The target was the DNA-directed RNA polymerase sigma-70 factor from Bacteroidota.

Target sequence: MHFDLTDVQLMNKIRVGDFDAFRLLFERYYSSLCNFANSRLQDDFIAEDVVQELFTKVWEERTRIKFTGSIKSYLYTAVKNRSLNRLNAEMIRRKHAGAFRSNQNEQASDIDLELEEFRNYLFECIEKLPPRCKTVFEKSRFEDLKQQEIASVMEISVKTVKAQIGKALKLVKTCVELVYPEFSQKN

Starting minibinder sequence: NDDGGDDDDDKRKKLLRKIIIVLKILLNRLWVRYIFSEDDNGERKKLKEKMAEVKEMIKKYQEELAQ

This is the structural model for those sequences.
């Protein structure tokens, strides 16, 4: 039994890639952070999305996060800031759209569908690439060939392979951004 | 105790479902990074290793949820 691990002990384990420690930290704070976010957002779905994105970032940044205070304080401050940013964005979206999504209820089903829709659209963008560009890109990303190997198989220069990959990345990014404009905010 | 047994299991499974969502989001973000990575074979290899680790944990937690 490990219910006496401190937040610091959990985070030290998380920093070295311990998913079970990550789960314990998540279980400790998820419900309370969602309640805190919901007090500002007044939308359970959006509140959970904010907290889920926070924990994704905690894992991604685990080796770089520096705590000037408690881990609890860090989490609550981060949820506060993310909730305020989401509230402003949601108010702007509602003003432009007029209608909005309501009655979201099948959360596990919703996330699988959302991720599948995104991936399907990204593949559609790849399908729209010019033929040589598409062939080079697919060999690089899905056939796991190095640039020199692609150049050899296709009987073109490595310089040409690099140019086609660069063109493909630009075209696919632009295409994805037509439906997913937030994609441009990777930074 | 008799009140807590089923409620605690339900709470555990609800939280387990939620962390699985976080892991699926993480996996998708790793995949996007892989698709859009520079042509540095070292970076793509590291991303594939990270994706495999996350996939394994999703599978482990999904198996726990089914119990």
């Amino acid at each position: 039994m490990h219910f006496d691990l401190t937040d610091v002990q959990l985070m030290n384990k998380i920093r070295v890639g311990d998913f079970d420690a990550f789960r314990l930290l998540f279980e400790r704070y998820y419900s309370s952070l969602c309640n805190f976010a919901n007090s500002r957002l007044q939308d359970d779905f959006i509140a959970e999305d904010v907290v889920q994105e926070l924990f994704t970032k905690v894992w991604e940044e685990r080796t770089r996060i520096k705590f000037t205070g408690s881990i609890k304080s860090y989490l609550y401050t981060a949820v506060k800031n993310r909730s305020l940013n989401r509230l402003n964005a949601e108010m702007i979206r509602r003003k432009h759209a007029g209608a909005f999504r309501s009655n979201q209820n099948e959360q596990a089903s919703d996330i699988d569908l959302e991720l599948e829709e995104f991936r399907n659209y990204l593949f559609e963008c790849i399908e729209k690439l010019p033929p040589r560009c598409k062939t080079v890109f697919e060999k690089s990303r899905f056939e796991d060939l190095k640039q020199q190997e692609i150049a050899s198989v296709m009987e073109i220069s490595v310089k040409t392979v690099k140019a086609q990959i660069g063109k493909a990345l630009k075209l696919v990014k632009t295409c994805v951004e037509l439906v997913y404009p937030e994609f441009s905010q990777k930074n | 105790n008799d009140d807590g047994g089923d409620d605690d299991d339900d709470k555990r499974k609800k939280l387990l479902r939620k962390i699985i969502i976080v892991l699926k989001i993480l996996l998708n973000r790793l995949w996007v990074r892989y698709i859009f990575s520079e042509d540095d074979n070292g970076e793509r290899k590291k991303l594939k290793e990270k994706m495999a680790e996350v996939k394994e944990m999703i599978k482990k937690y999904q198996e726990e949820l089914a119990q």

All structures and outcomes here were computed rather than measured, with each design judged on its predicted interface.

## Mutant 1: Arg44Tyr, Tyr61His

In the binder's second helix, Arg44 lay against the like-charged target Arg141, while Tyr61 hydrogen-bonded to target Asp20 and the Phe19 backbone and rested on target Arg23. Introducing Arg44Tyr and Tyr61His lowered the predicted affinity, so the starting design remained the parent.

Tyr44 hydrogen-bonded to target Arg141 and His61 to target Arg23, and packing along the binder's first helix rearranged. The smaller ring at 61 may have filled its site less well, but neither mutation was tested alone.

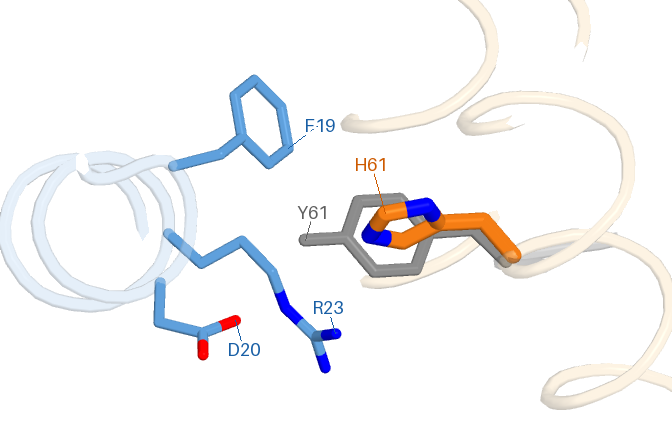
Tyr61His beside target Phe19, Asp20 and Arg23, with the old side chain gray, the new one orange and target residues blue. These views use one predicted model apiece and draw its polar contacts as dashes; the text follows the consensus of the predictions, so the two can differ.

## Mutant 2: Arg12Tyr, Ile19Trp

Binder Arg12 sat near target Arg23, and Ile19, also in the first helix, nestled against target Phe22, Arg23 and Phe26. Arg12Tyr with Ile19Trp made little difference to predicted binding, and the parent was kept.

Trp19 met the same three residues, while Tyr12 only grazed target Arg23. This aromatic patch apparently accepted a larger hydrophobic residue without rewarding it.

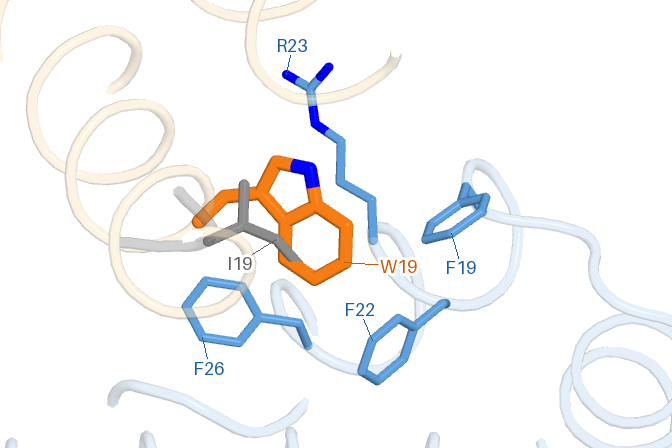
Ile19Trp with target Phe19, Phe22, Arg23 and Phe26.

## Mutant 3: Val22Lys, Lys60Val

Binder Val22 sat among target Phe22, Phe26, Gln52 and Phe55, and binder Lys60 formed a salt bridge with target Asp20. Bearing Val22Lys and Lys60Val, the binder was predicted to bind about as strongly as the parent, which stayed.

Neither new residue held a steady contact. The binder shifted, and its Leu15 and Lys18 lost some packing. The move may have kept the new charge out of an aromatic pocket, but the contacts did not explain why it cost so little.

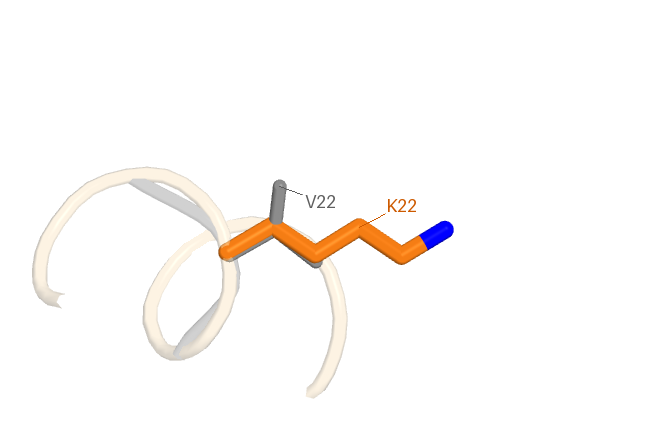
Val22Lys, with the old binder laid onto the new pose and no target residue near enough to draw.

## Mutant 4: Leu16Trp, Arg44Asn, Tyr61Asn

Binder Leu16 brushed target Arg23, Arg44 leaned on target Arg141, and Tyr61 engaged target Phe19, Asp20 and Arg23. After Leu16Trp, Arg44Asn and Tyr61Asn, the modelled interface was less stable, and the mutations were dropped.

Trp16 settled against target Arg23, but Asn44 had no lasting partner and Asn61 scarcely reached target Phe19. Binder Val54 and Lys60 also lost hold of target Phe19 and Asp20, respectively. Removing the ring at 61 plausibly loosened this end of the second helix.

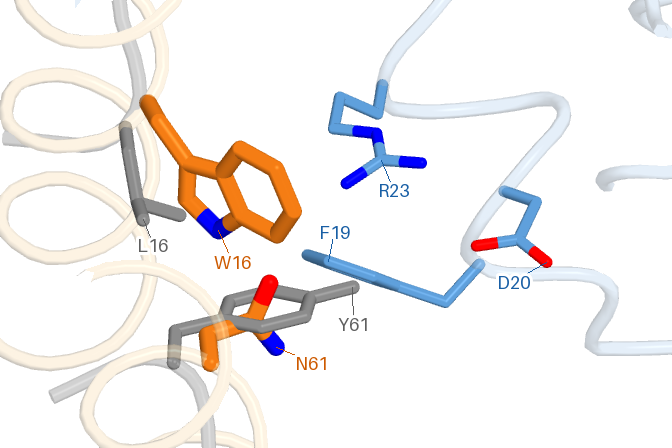
Tyr61Asn and Leu16Trp with target Phe19, Asp20 and Arg23.

## Mutant 5: Leu26Val, Trp31Leu

In the binder's first helix, Leu26 touched target Thr56, Trp59 and Glu60, and Trp31 touched target Arg119, Leu122 and Phe123. The mutant with Leu26Val and Trp31Leu was predicted to associate more readily and became the parent.

Val26 gave up only target Glu60, and Leu31 kept all three partners. Binder Asn28 gained hydrogen bonds to target Arg119 and the Leu115 backbone. Smaller side chains may have let the helix seat better, though either mutation could have been responsible.

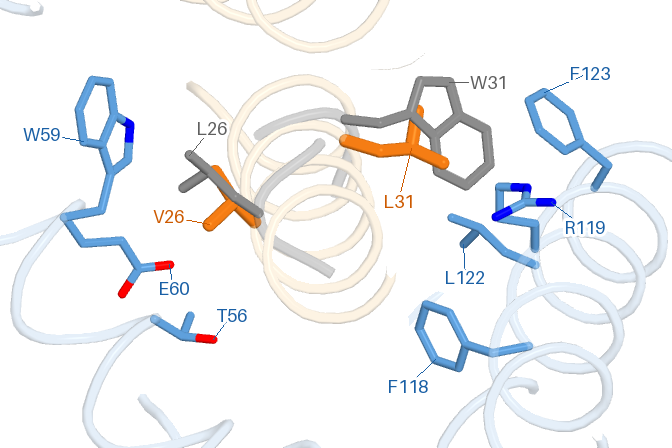
Trp31Leu and Leu26Val with target Thr56, Trp59, Arg119, Leu122 and Phe123.

## Mutant 6: Lys18Glu, Leu31Glu, Tyr34Trp

Binder Lys18 lay across target Phe26 and Tyr30 and paired with target Glu48. Leu31 covered target Arg119, Leu122 and Phe123, and Tyr34 hydrogen-bonded to target Arg141 and Asp144. Introducing Lys18Glu, Leu31Glu and Tyr34Trp sharply lowered the predicted affinity, and none was kept.

Glu18 gained hydrogen bonds but faced the negative target Glu48. Glu31 traded its packing for a salt bridge to target Arg119, and Trp34 touched target Arg141 without hydrogen bonding. Binder Asn28 also lost its hydrogen bonds. Charge repulsion and a carboxylate beside a hydrophobic patch were both plausible causes.

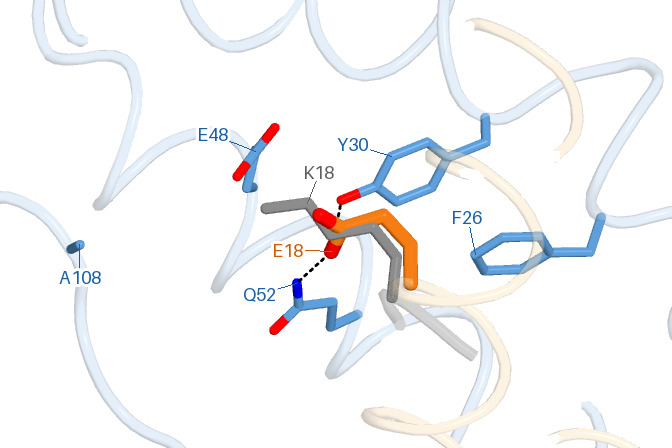
Lys18Glu with target Phe26, Tyr30, Glu48 and Gln52.

## Mutant 7: Arg29Ile, Phe36His

Binder Arg29 formed salt bridges with target Glu53 and Glu60, while Phe36, ending the first helix, sat among target Leu169, Val172, Lys173 and Phe183. Arg29Ile with Phe36His amounted to a loss for predicted binding, so the parent stood.

Ile29 touched only target Glu60, which found a new salt bridge with binder Arg33. His36 retained only target Lys173, probably because a polar imidazole suited this largely hydrophobic pocket poorly. The lost Arg29 bridges may also have contributed.

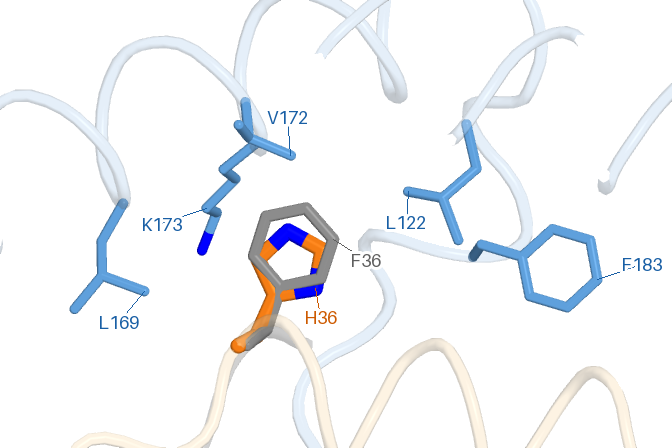
Phe36His with target Leu122, Leu169, Val172, Lys173 and Phe183.

## Mutant 8: Ile19Leu, Asn28His

Binder Ile19 contacted target Phe22, Arg23 and Phe26, and Asn28 hydrogen-bonded to target Arg119 and the Leu115 backbone. Bearing Ile19Leu and Asn28His, the binder was expected to bind more strongly, and both were carried forward.

Leu19 kept the same neighbours, while His28 exchanged the hydrogen bonds for packing against target Leu115 and Phe118. Binder Phe36 also reached target Leu122. A ring may have suited the nonpolar surface by position 28, or leucine's shape may have fitted better at 19.

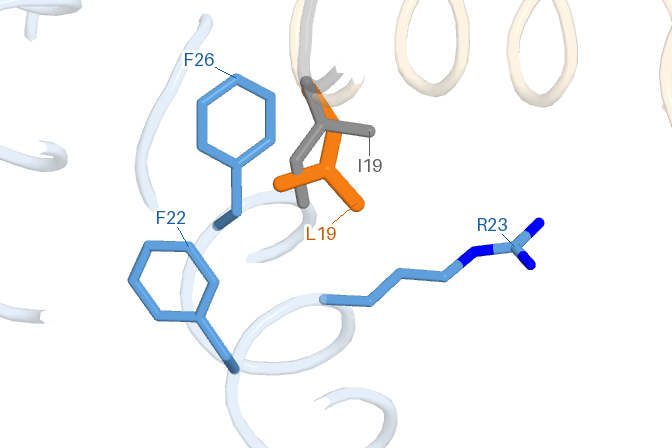
Ile19Leu with target Phe22, Arg23 and Phe26.

## Mutant 9: Val26Ile, Glu49Lys

Binder Val26 rested on target Thr56 and Trp59, whereas Glu49 in the second helix had no regular partner. After Val26Ile and Glu49Lys, the modelled interface was about as stable as before, and the parent was retained.

Ile26 touched the same pair, and Lys49 stayed off the target. The extra carbon at 26 seemed to add little here.

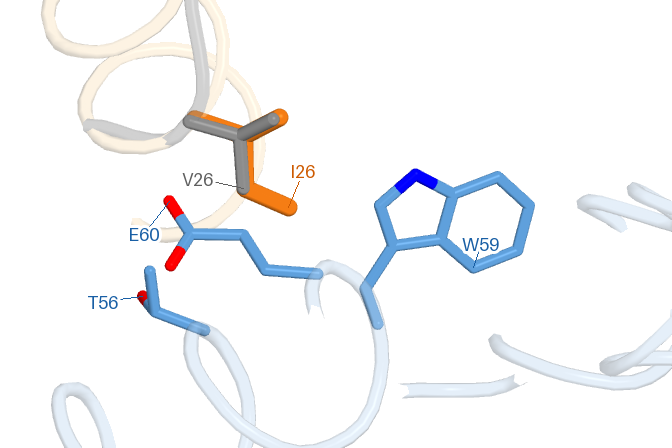
Val26Ile with target Thr56, Trp59 and Glu60.

## Mutant 10: Lys50Gln, Tyr61Phe

Binder Lys50 made no consistent contact, and Tyr61 lay on target Arg23 with hydrogen bonds to target Phe19 and Asp20. The mutant with Lys50Gln and Tyr61Phe was predicted to associate about as readily as the parent and was set aside.

Gln50 just reached target Arg62. Phe61 lost the hydrogen bonds but stayed on target Arg23. Together with the histidine and asparagine mutants, this suggested that the six-membered ring mattered more than its hydroxyl.

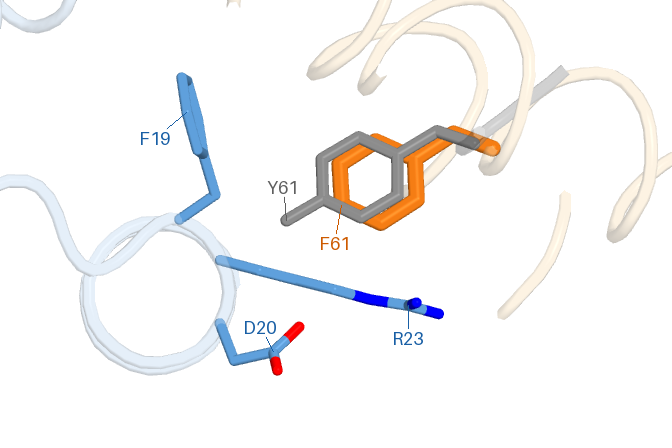
Tyr61Phe with target Phe19, Asp20 and Arg23.

## Mutant 11: Val26Ile, Tyr34Val, Met57Ala

Binder Val26 touched target Thr56 and Trp59, Tyr34 packed against and hydrogen-bonded to target Arg141, and Met57 met target Phe19. Introducing Val26Ile, Tyr34Val and Met57Ala raised the predicted affinity, giving a new parent.

Ile26 and Ala57 kept those partners, while Val34 retained only its backbone hydrogen bond. Binder Arg44, Lys48 and Tyr61 gained hydrogen bonds to the target backbone at Ser140, Arg141 and Asp20, respectively. Since Val26Ile had brought no gain in mutant 9, trimming 34 or 57 may have helped by letting the second helix settle closer.

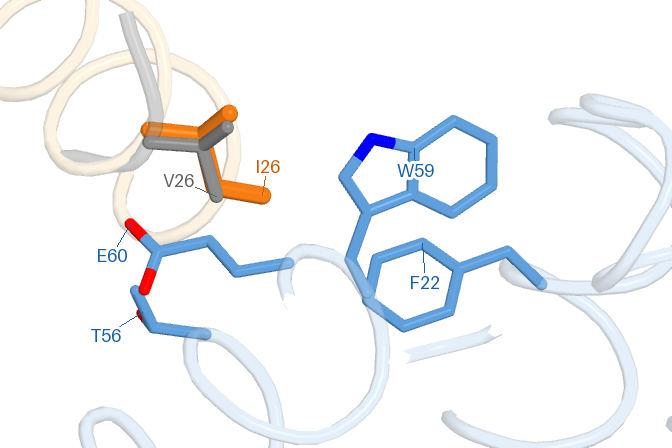
Val26Ile with target Phe22, Thr56, Trp59 and Glu60.

## Mutant 12: Leu15Lys, Leu19Ile

Binder Leu15 lay against target Glu27 and Tyr30, and Leu19 against target Phe22, Arg23 and Phe26. Leu15Lys with Leu19Ile was a setback for predicted binding, and both were discarded.

Lys15 lost target Tyr30. Ile19 kept its partners, but binder Leu16 slipped off target Arg23, a contact gained in mutant 8. This fitted a preference for leucine over β-branched isoleucine at 19, although lost hydrophobic packing at 15 could equally have been the cause.

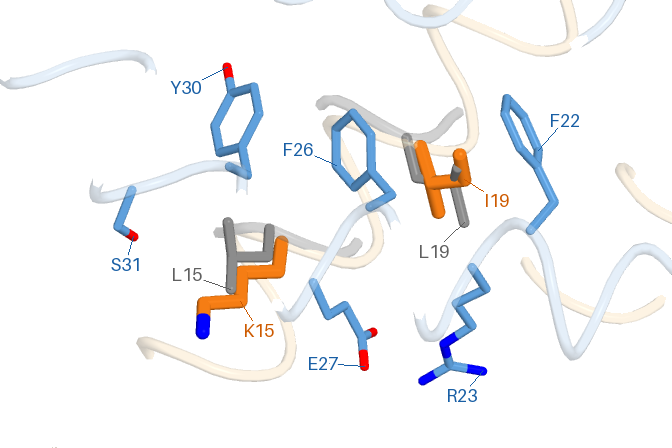
Leu19Ile and Leu15Lys with target Phe22, Arg23, Phe26, Glu27 and Tyr30.

## Mutant 13: Arg44Gln, Lys60Arg

Binder Arg44 hydrogen-bonded to target Ser140 and lay along target Arg141, while Lys60 paired with target Asp20. With Arg44Gln and Lys60Arg, the binder's computed binding strength was essentially unchanged, and the parent stayed.

Arg60 preserved the salt bridge, and Gln44 kept only the packing against target Arg141. Relief of charge repulsion may have offset the lost hydrogen bonds.

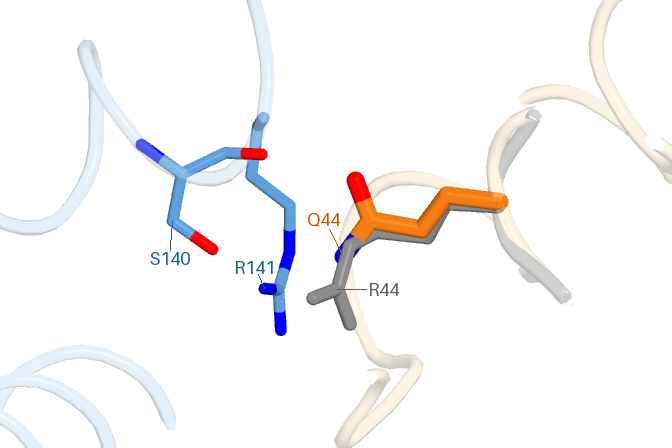
Arg44Gln with target Ser140 and Arg141.

## Mutant 14: Arg12Glu, Leu31Val

Binder Arg12 was close to the positive target Arg23, and Leu31 contacted target Arg119, Leu122 and Phe123. The modelled interface after Arg12Glu and Leu31Val was roughly as stable as the parent's, so neither was adopted.

Glu12 formed a salt bridge with target Arg23, while the shorter Val31 no longer reached the target reliably. A gain and a loss may have cancelled, or both may have been minor.

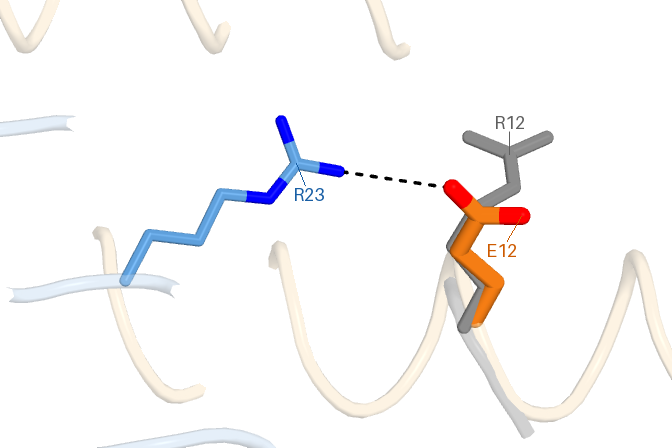
Arg12Glu with target Arg23.

## Mutant 15: Asp40Ser, Lys48Gly

Asp40, in the binder's loop, touched target Lys146 and Gln147, and binder Lys48 bonded to target Asp144 and the Arg141 backbone. The mutant with Asp40Ser and Lys48Gly was expected to associate about as readily as the parent, which was kept.

Both new residues fell out of steady contact. Binder Asn41 and Lys45 picked up target Lys146 and Asp144, respectively, so neighbours may have compensated.

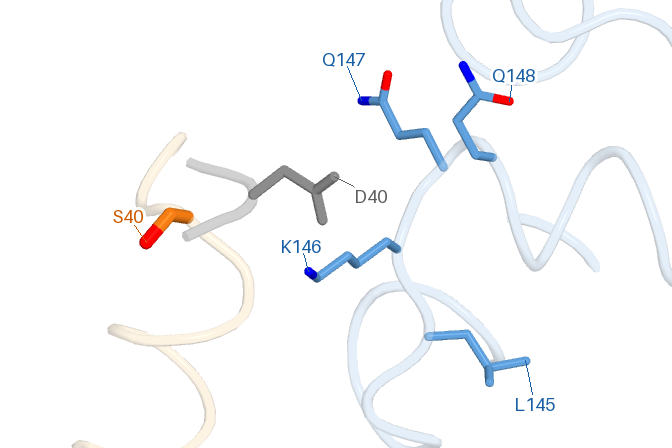
Asp40Ser with target Leu145, Lys146, Gln147 and Gln148.

## Mutant 16: Lys24Arg, Lys48Leu

Binder Lys24 formed a salt bridge with target Asp112, as Lys48 did with target Asp144. Introducing Lys24Arg and Lys48Leu left the predicted affinity about level and the parent in place.

Arg24 maintained its bridge, suggesting that either positive residue served. Leu48 only skimmed target Arg141 and Phe142, and binder Lys45 again met target Asp144. The bridge at 48 appeared dispensable.

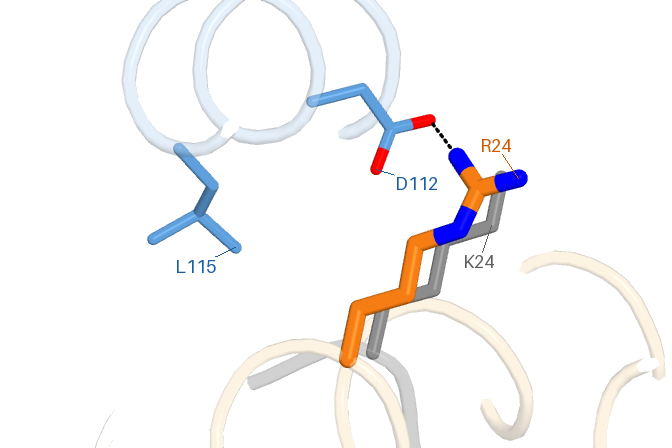
Lys24Arg with target Asp112 and Leu115.

## Mutant 17: Arg29His, Asp40Ser

Binder Arg29 bridged target Glu53 and Glu60 near target Lys57, and Asp40 touched target Lys146 and Gln147. Arg29His with Asp40Ser was roughly neutral for predicted binding, and neither was carried forward.

His29 hydrogen-bonded to target Glu60. Ser40 lost contact, while binder Asn41 engaged target Leu145 and Lys146. A polar link to target Glu60, without repulsion from Lys57, may have been enough at 29.

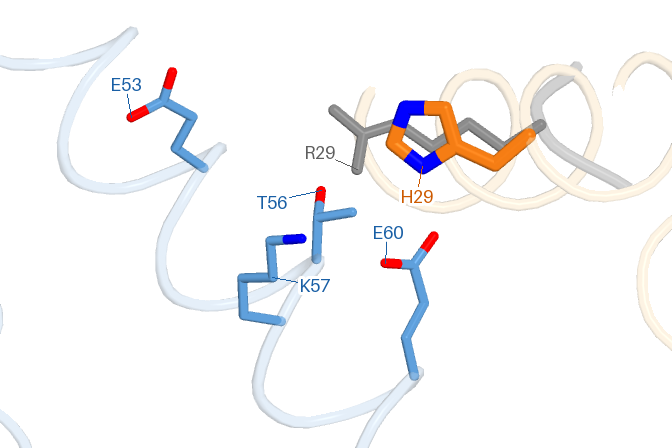
Arg29His with target Glu53, Thr56, Lys57 and Glu60.

## The final design and what the predictions favored

Mutant 11 was the best overall, with far better predicted binding than the start and a confidently modelled interface. It carried Ile19Leu, Leu26Ile, Asn28His, Trp31Leu, Tyr34Val and Met57Ala.

Final sequence: NDDGGDDDDDKRKKLLRKLIIVLKIILHRLLVRVIFSEDDNGERKKLKEKMAEVKEAIKKYQEELAQ

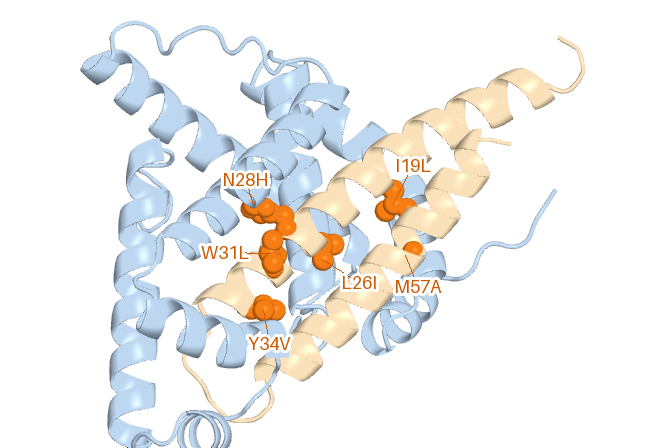
The final complex, with the target pale blue, the binder pale orange and side chains that differ from the start as orange spheres.

The predictions favored a long, mostly hydrophobic face on the binder's first helix. Medium aliphatic residues at 15, 19, 22, 23 and 26 covered the target's aromatic patch around Phe22, Phe26, Tyr30 and Trp59. Further along, binder His28, Leu31, Val32, Ile35 and Phe36 covered the surface around target Phe118, Leu122 and Phe183. On the second helix, position 61 did best with tyrosine or phenylalanine against target Arg23. Gains accompanied smaller side chains at 31, 34 and 57, whereas no mutant that added tryptophan improved.

Positive residues at binder positions 18, 24, 29 and 60 matched nearby target carboxylates, though the bridges from 29 and 60 could be lost with little predicted cost. Positions 12, 40 and 48 were also tolerant.

The predictions most disfavored the combination of glutamates at 18 and 31 with tryptophan at 34. They also went against mutants with lysine at 15, histidine at 36, or histidine or asparagine at 61. Because mutations always came in groups, each single-position preference remained an inference.